Nanobody variants against a Complex 1 LYR domain protein

The site on this Complex 1 LYR protein domain-containing protein from Saprolegniaceae posed a problem of mixed chemistry. Its helices and loops exposed isoleucine, leucine and aromatic side chains among arginines, glutamines and glutamates, so a binder had to cover greasy surface while leaving the polar groups with partners or water.

Target sequence: MAQQQKVLSLYRTMLRQAAQYENYTFRSYAQRRIKSDFHAKKSAAGAEAEAALAFGHDQLAILRRQVAISKLYPGEKSVMEGVRN

Starting nanobody: EVQLVESGGGLVQPGGSLTLSCAASGFISDDDHVAWYRQAPGKKRELVAGHFPGDLTRYMDSVKGRFTISRDNAKNSVYLQMNSLRAEDTAVYYCATWSWVPDYLEEVWGQGTLVTVSS

This is the structural model for those sequences.
């Protein structure tokens, strides 16, 4: 149904957002957590699917803010330029 | 679960320095991201500085070289050292954290501490 397509589309969007995270270890961790949450909710329908969509949109907004922090550029003396650590 | 309380704001002369503190009521993991934001009257909240796992730090252009973010995990605290303050740095400063807890990505904000830079 249309609700399941919306849920799938939302999680795909979240995965795409998490993929922009510069730190490999945290990027992989975030993607695993997003996939795990999708699998737990992929069969949701009716009111459960509506709740999953509302929660997921809130989570996407939070994720976007966290990813934005990772995209700030280092200062002139930042150690981040030499560390992929 | 976690609550954040900022402190250290106040009135300071241009060119002066302040250290902001952000005390967490709970544990801040090395894997959590922390950041400072600020909001001047009538303006949108803007990202100032972030601290990432592995002691990586990043800053917006307008504060680089003047501000330093740090954290002390033993004290569950985050700091923002602000040097060479300018009138344009006047704002309410907010501390925020992002943690992957068992069920969700948790974002927590403090209530803010006011910094006023004026002669």

All structures, and the direction of every change in binding, came from computation and were not checked by experiment. Residues were numbered sequentially along each chain, without an antibody scheme. Each step edited the reference, meaning the best nanobody so far, and was compared with it.

1. With G50I, F52T and L105N, the nanobody was expected to be a weaker binder, and the start remained the reference. In CDR2, G50 had grazed target I69 and L72, and F52 had rested on I69 and S70. In CDR3, L105 had lain against target I62, L63 and Q66. The variant could not be placed reliably. Polar replacements for hydrophobic side chains may have been costly, as may added bulk at position 50.

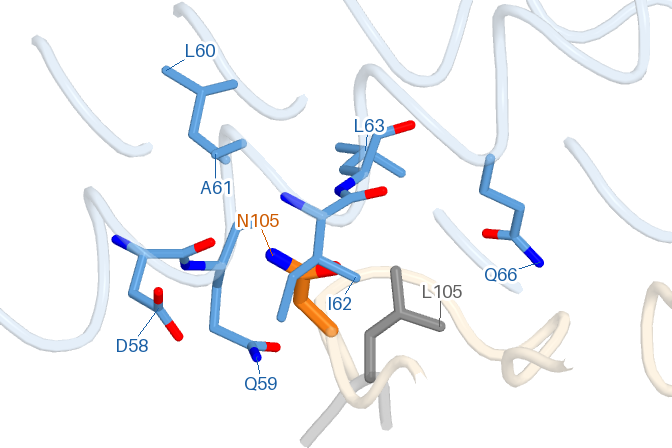
L105N overlaid on the reference pose, with the old side chain in gray, the new in orange and target residues, including Q59, I62, L63 and Q66, in blue. Throughout, dashed lines are the polar contacts of just the one model drawn; the description keeps to bonds found in a majority of the models.

2. R58Y and W98F together were expected to hurt and were dropped. Binder R58 had formed a salt bridge with target E22 while lying along S70, L72 and Y73, and binder W98 had covered target Q66 and I69. No dependable pose emerged. Tyrosine could not supply the charge and phenylalanine offered a smaller ring, so either edit could have been responsible.

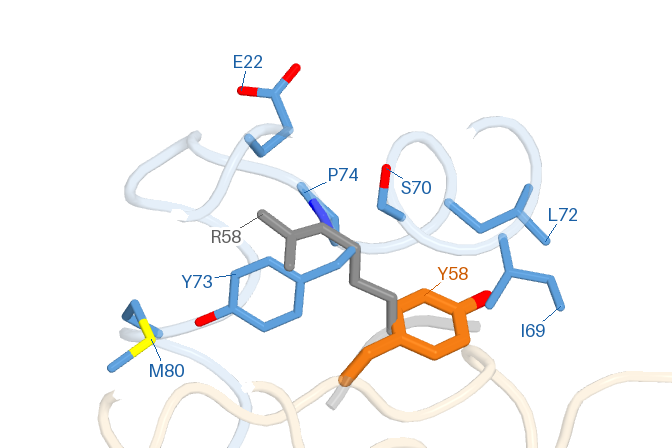
R58Y beside target E22, S70, L72 and Y73.

3. F52M and E107P made the nanobody less likely to bind, by the model, and were not kept. They removed the ring on target I69 and S70 and the glutamate that had touched target I62 and paired with R65. The new binding geometry was uncertain, but proline would have forfeited that salt bridge and may also have distorted CDR3.

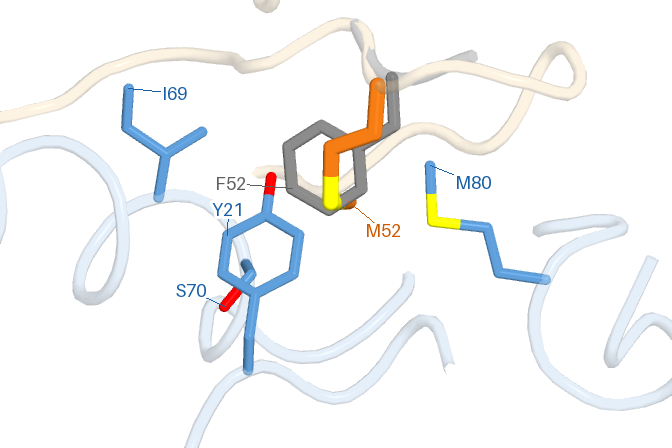
F52M overlaid on the reference pose near target Y21, I69, S70 and M80.

4. With W98Y and P102E, the modelled interface improved, and this variant became the reference. Y98 kept the tryptophan's contacts with target Q66 and I69 and also reached I62 and R65. E102, like the proline, bonded to target R33 through its backbone. Binder V101 lost its own bond to R33, while binder D103 gained a salt bridge there and a hydrogen bond to target S36. Either the wider packing or the rearranged loop contacts could have supplied the gain.

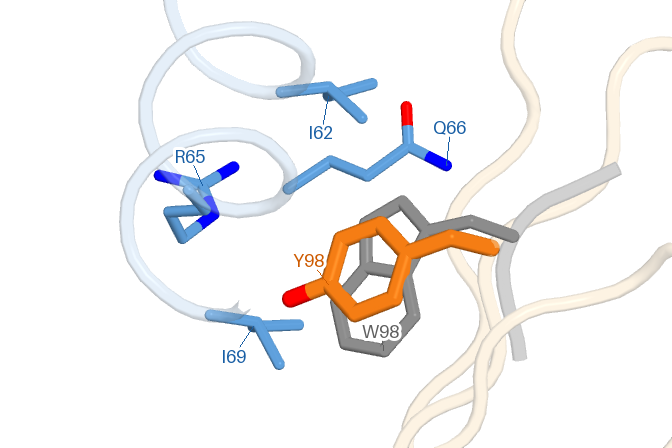
W98Y among target I62, R65, Q66 and I69.

5. A35F and G50F were expected to hurt greatly, and both were discarded. Binder A35 had sat against target I69, with G50 just brushing the same residue. The variant had no trustworthy pose. The small residues probably left a hollow for I69 that the phenyl rings filled.

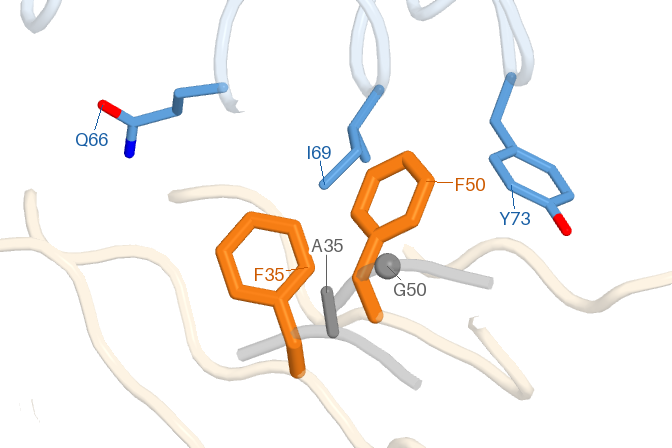
G50F and A35F near target Q66, I69 and Y73.

6. After T57K, E102G and D103P, the modelled interface deteriorated, so the reference stood. Binder T57 had shared a backbone hydrogen bond with target G75, whereas K57 only skimmed Y73. G102 retained the backbone bond to target R33. P103 leaned on target D37, giving up the aspartate's salt bridge to R33 and hydrogen bond to S36. The lost polar contacts were a plausible cause, as was altered loop flexibility.

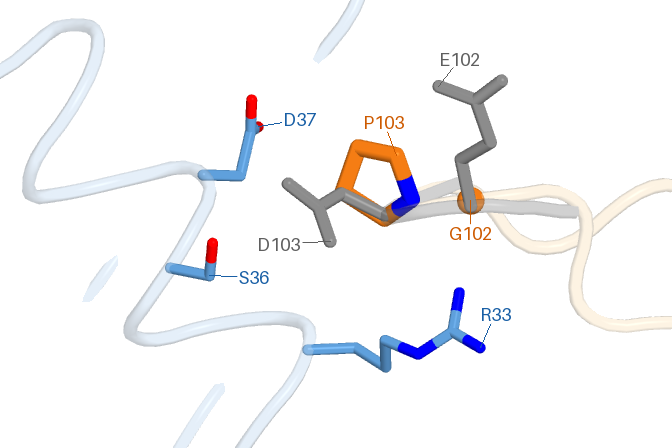
D103P and E102G beside target R33, S36 and D37.

7. The variant carrying H33V, F52Y and Y104G was expected to be a much weaker binder and was set aside. H33, in CDR1, had hydrogen-bonded to target Y21 and Q66 and touched F26. Binder Y104 had bonded to target D37 and K41 and lain against F55 and Q59. Valine and glycine could not make those side-chain bonds, and Y52 added a hydroxyl to the ring that had met target I69 and S70. Without a reliable pose, the cause remained open.

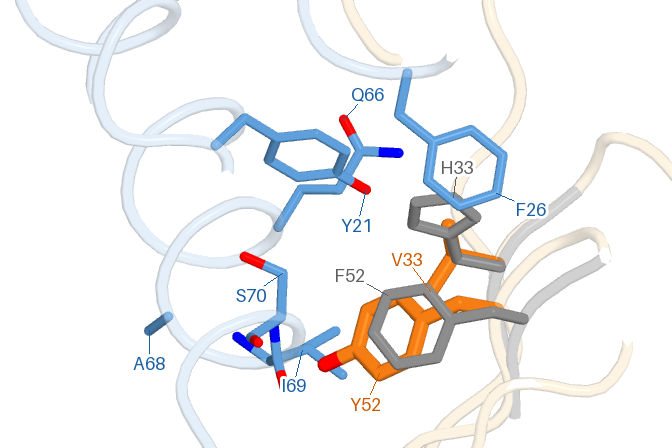
F52Y and H33V overlaid on the reference pose near target Y21, F26, Q66, I69 and S70.

8. F52I, Y98W and Y104R made binding more likely, by the model, and all were carried forward. I52 covered target I69 and S70 as phenylalanine had, suggesting that a ring was unnecessary. W98 held target R65, Q66 and I69 but not I62. R104 kept only the contact with target F55, and binder D103 lost its bonds to R33 and S36. Binder H33 gained contact with target I69, while binder R58 left Y73 and bonded to the backbone of S70. These mixed changes did not clearly explain the gain.

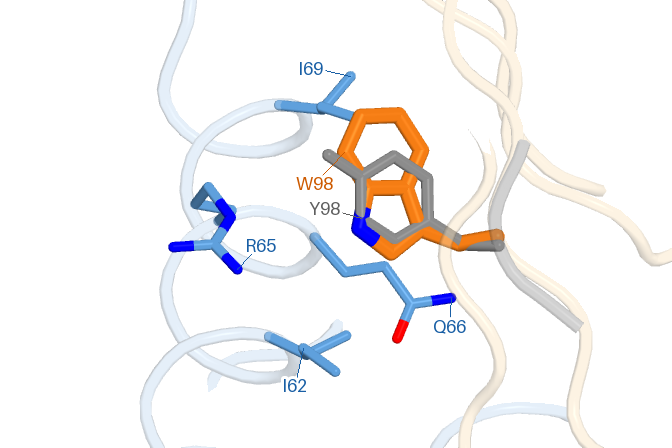
Y98W among target I62, R65, Q66 and I69.

9. With H33A and W98F, the modelled interface deteriorated sharply, and neither edit was kept. H33 had nestled against target Y21, F26, Q66 and I69, with a hydrogen bond to Q66, and W98 had covered R65, Q66 and I69. The nanobody now docked differently, with A33 scarcely reaching target A68 and F98 lying on K71 and L72. Shrinking both side chains around Q66 probably removed an anchor for the original orientation.

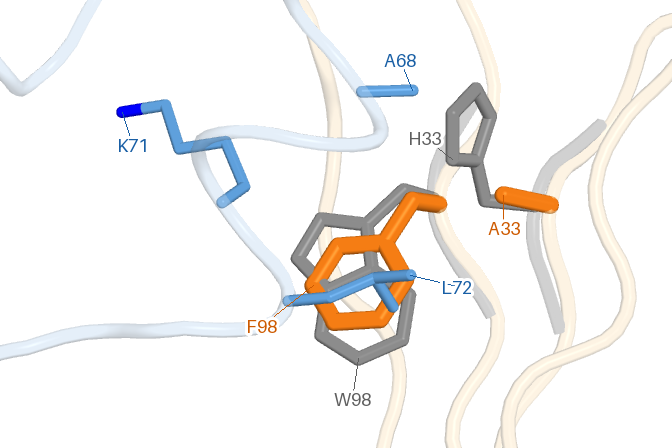
W98F and H33A near target A68, K71 and L72, with the old binder overlaid on the new pose.

10. Y59R, V101L and L105F were expected to give a weaker binder, leaving the reference unchanged. R59 preserved the backbone pairing with target Y73 and added a bond to the backbone of P74. L101 lost the valine's backbone bond to target R33. F105 still met target Q59 and L63 but traded I62 and Q66 for A30 and I34. The larger residues may have displaced CDR3, although gains and losses elsewhere blurred the picture.

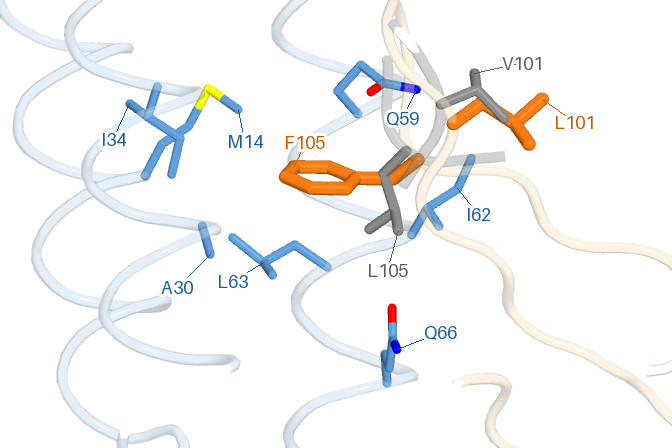
L105F and V101L with target A30, I34, Q59, I62, L63 and Q66.

11. G54E and E102P were expected to help, and the pair entered the reference. G54 had hardly reached target N23, whereas E54 formed a hydrogen bond with it, a natural pairing for a carboxylate and an asparagine. Position 102 kept its backbone bond to target R33. The new bond, a stiffer CDR3 or both may have accounted for the improvement.

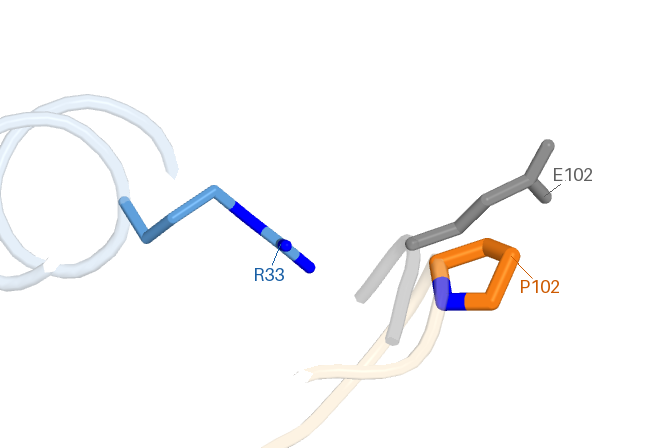
E102P beside target R33.

12. By the model, W98T and W100D left the nanobody less likely to bind, so they were dropped. W98 had covered target R65, Q66 and I69, but T98 made only glancing contact with I62 and Q66. W100 had spanned target F26, Y29, A30 and R33, of which D100 kept Y29, with no salt bridge to R33. Binder R45 came near the like charge of target R65, and CDR2 lost its bonds to target E22 and N23. Removing the broad rings seemed to loosen the wider interface.

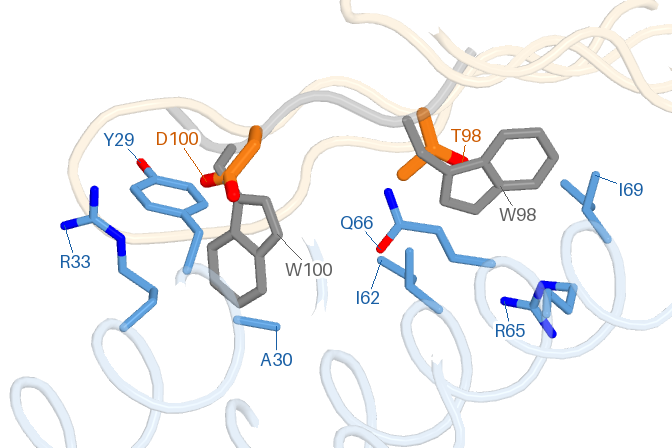
W100D and W98T with target Y29, A30, R33, R65, Q66 and I69.

13. D55G and W98Y were expected to make little difference, and the reference was retained. D55 had lacked a steady partner, and G55 merely brushed target S78. Y98 added target I62 to the tryptophan's contacts, and binder T57 gained a bond to the backbone of target E76. Tyrosine and tryptophan thus appeared roughly interchangeable at position 98, hinting that the gains in steps 4 and 8 owed more to the accompanying edits.

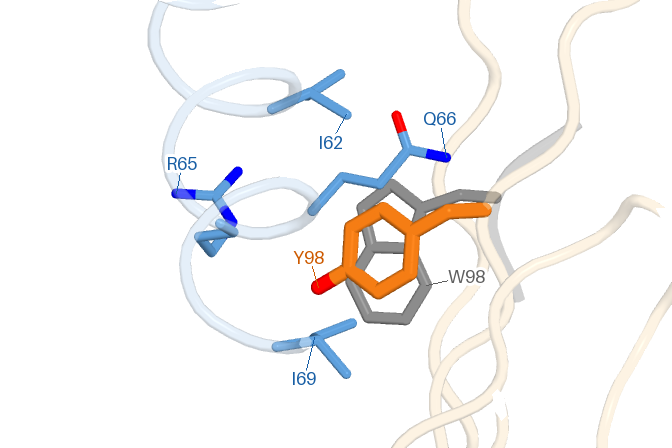
W98Y against target I62, R65, Q66 and I69.

14. D55Q with P102Q was expected to hurt, and the pair was not adopted. Unlike the aspartate, Q55 rested on target S78 and paired with its backbone, while binder L56 and T57 picked up target K77 and E76. Q102 kept the backbone bond to target R33, but binder V101 lost its own. Losing proline's rigidity may have outweighed the added contacts, though glutamate had been tolerated there and the contacts alone did not explain the result.

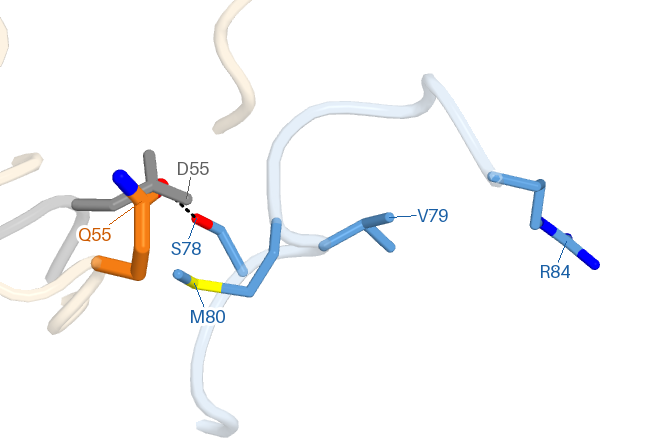
D55Q near target S78, V79, M80 and R84.

15. H33Y and W100R made the nanobody far less likely to bind, by the model, and were rejected. H33 had fitted against target F26, Q66 and I69, and W100 against F26, Y29, A30 and R33. No credible placement was found for the variant. Tyrosine may have been too long for the histidine's space, and arginine would have brought positive charge toward target R33.

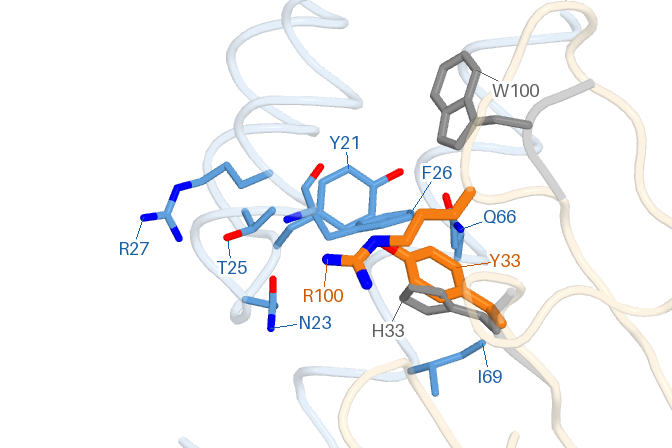
W100R and H33Y overlaid on the reference pose near target Y21, N23, F26, Q66 and I69.

16. With T57L and R104S, a much weaker binder was expected, and the reference held. T57 had only skirted target Y73, P74, G75 and E81, while R104 had lain on F55. The variant's pose was unresolved. Serine was probably too short to cover F55, but these modest contacts did not account for so large a decline.

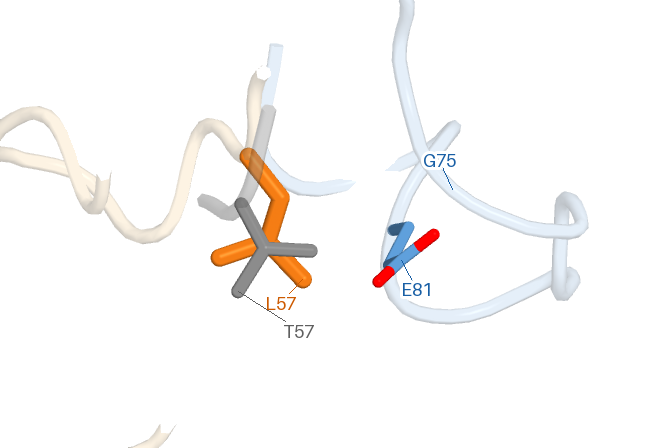
T57L overlaid on the reference pose near target G75 and E81.

The best design was the reference from step 11, which had a confidently modelled interface and was expected to be a far stronger binder than the start. It differed by F52I, G54E and Y104R, since positions 98 and 102 had returned to their starting residues.

Final nanobody: EVQLVESGGGLVQPGGSLTLSCAASGFISDDDHVAWYRQAPGKKRELVAGHIPEDLTRYMDSVKGRFTISRDNAKNSVYLQMNSLRAEDTAVYYCATWSWVPDRLEEVWGQGTLVTVSS

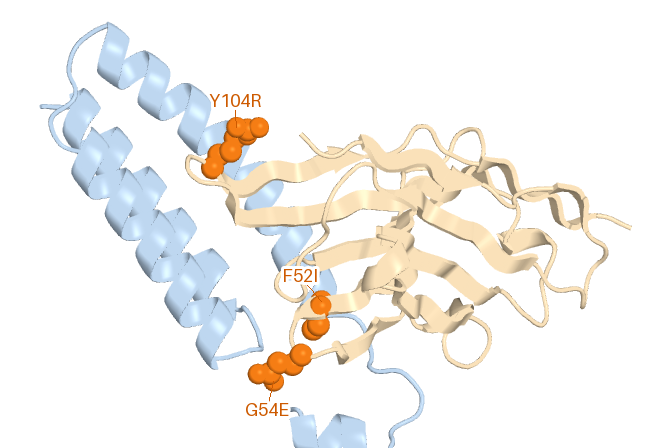
The whole final complex, with the target in pale blue, the binder in pale orange and side chains that differ from the start as orange spheres.

Because edits always came in groups, preferences at single positions were inferences. The predictions favored a snug cluster around target Q66 and I69: histidine at binder position 33, tryptophan or tyrosine at 98, a hydrophobic residue such as isoleucine at 52, and small residues at 35 and 50. In CDR3, they favored tryptophan at 100 over target F26 to R33, a long side chain at 104 against F55, and leucine at 105 against I62 and L63. Binder V101 and P102 held target R33 through their backbones.

Around that core, the favored design matched polar groups, pairing binder R58 with target E22, binder E107 with target R65, binder E54 with target N23, and the backbones of binder Y59 and target Y73. The predictions disfavored combinations that crowded target I69, replaced binder H33 or W100, shortened position 104 to glycine or serine, or removed the salt bridges at 58 and 107. Extra contacts along target E76 to S78 came with no predicted gain.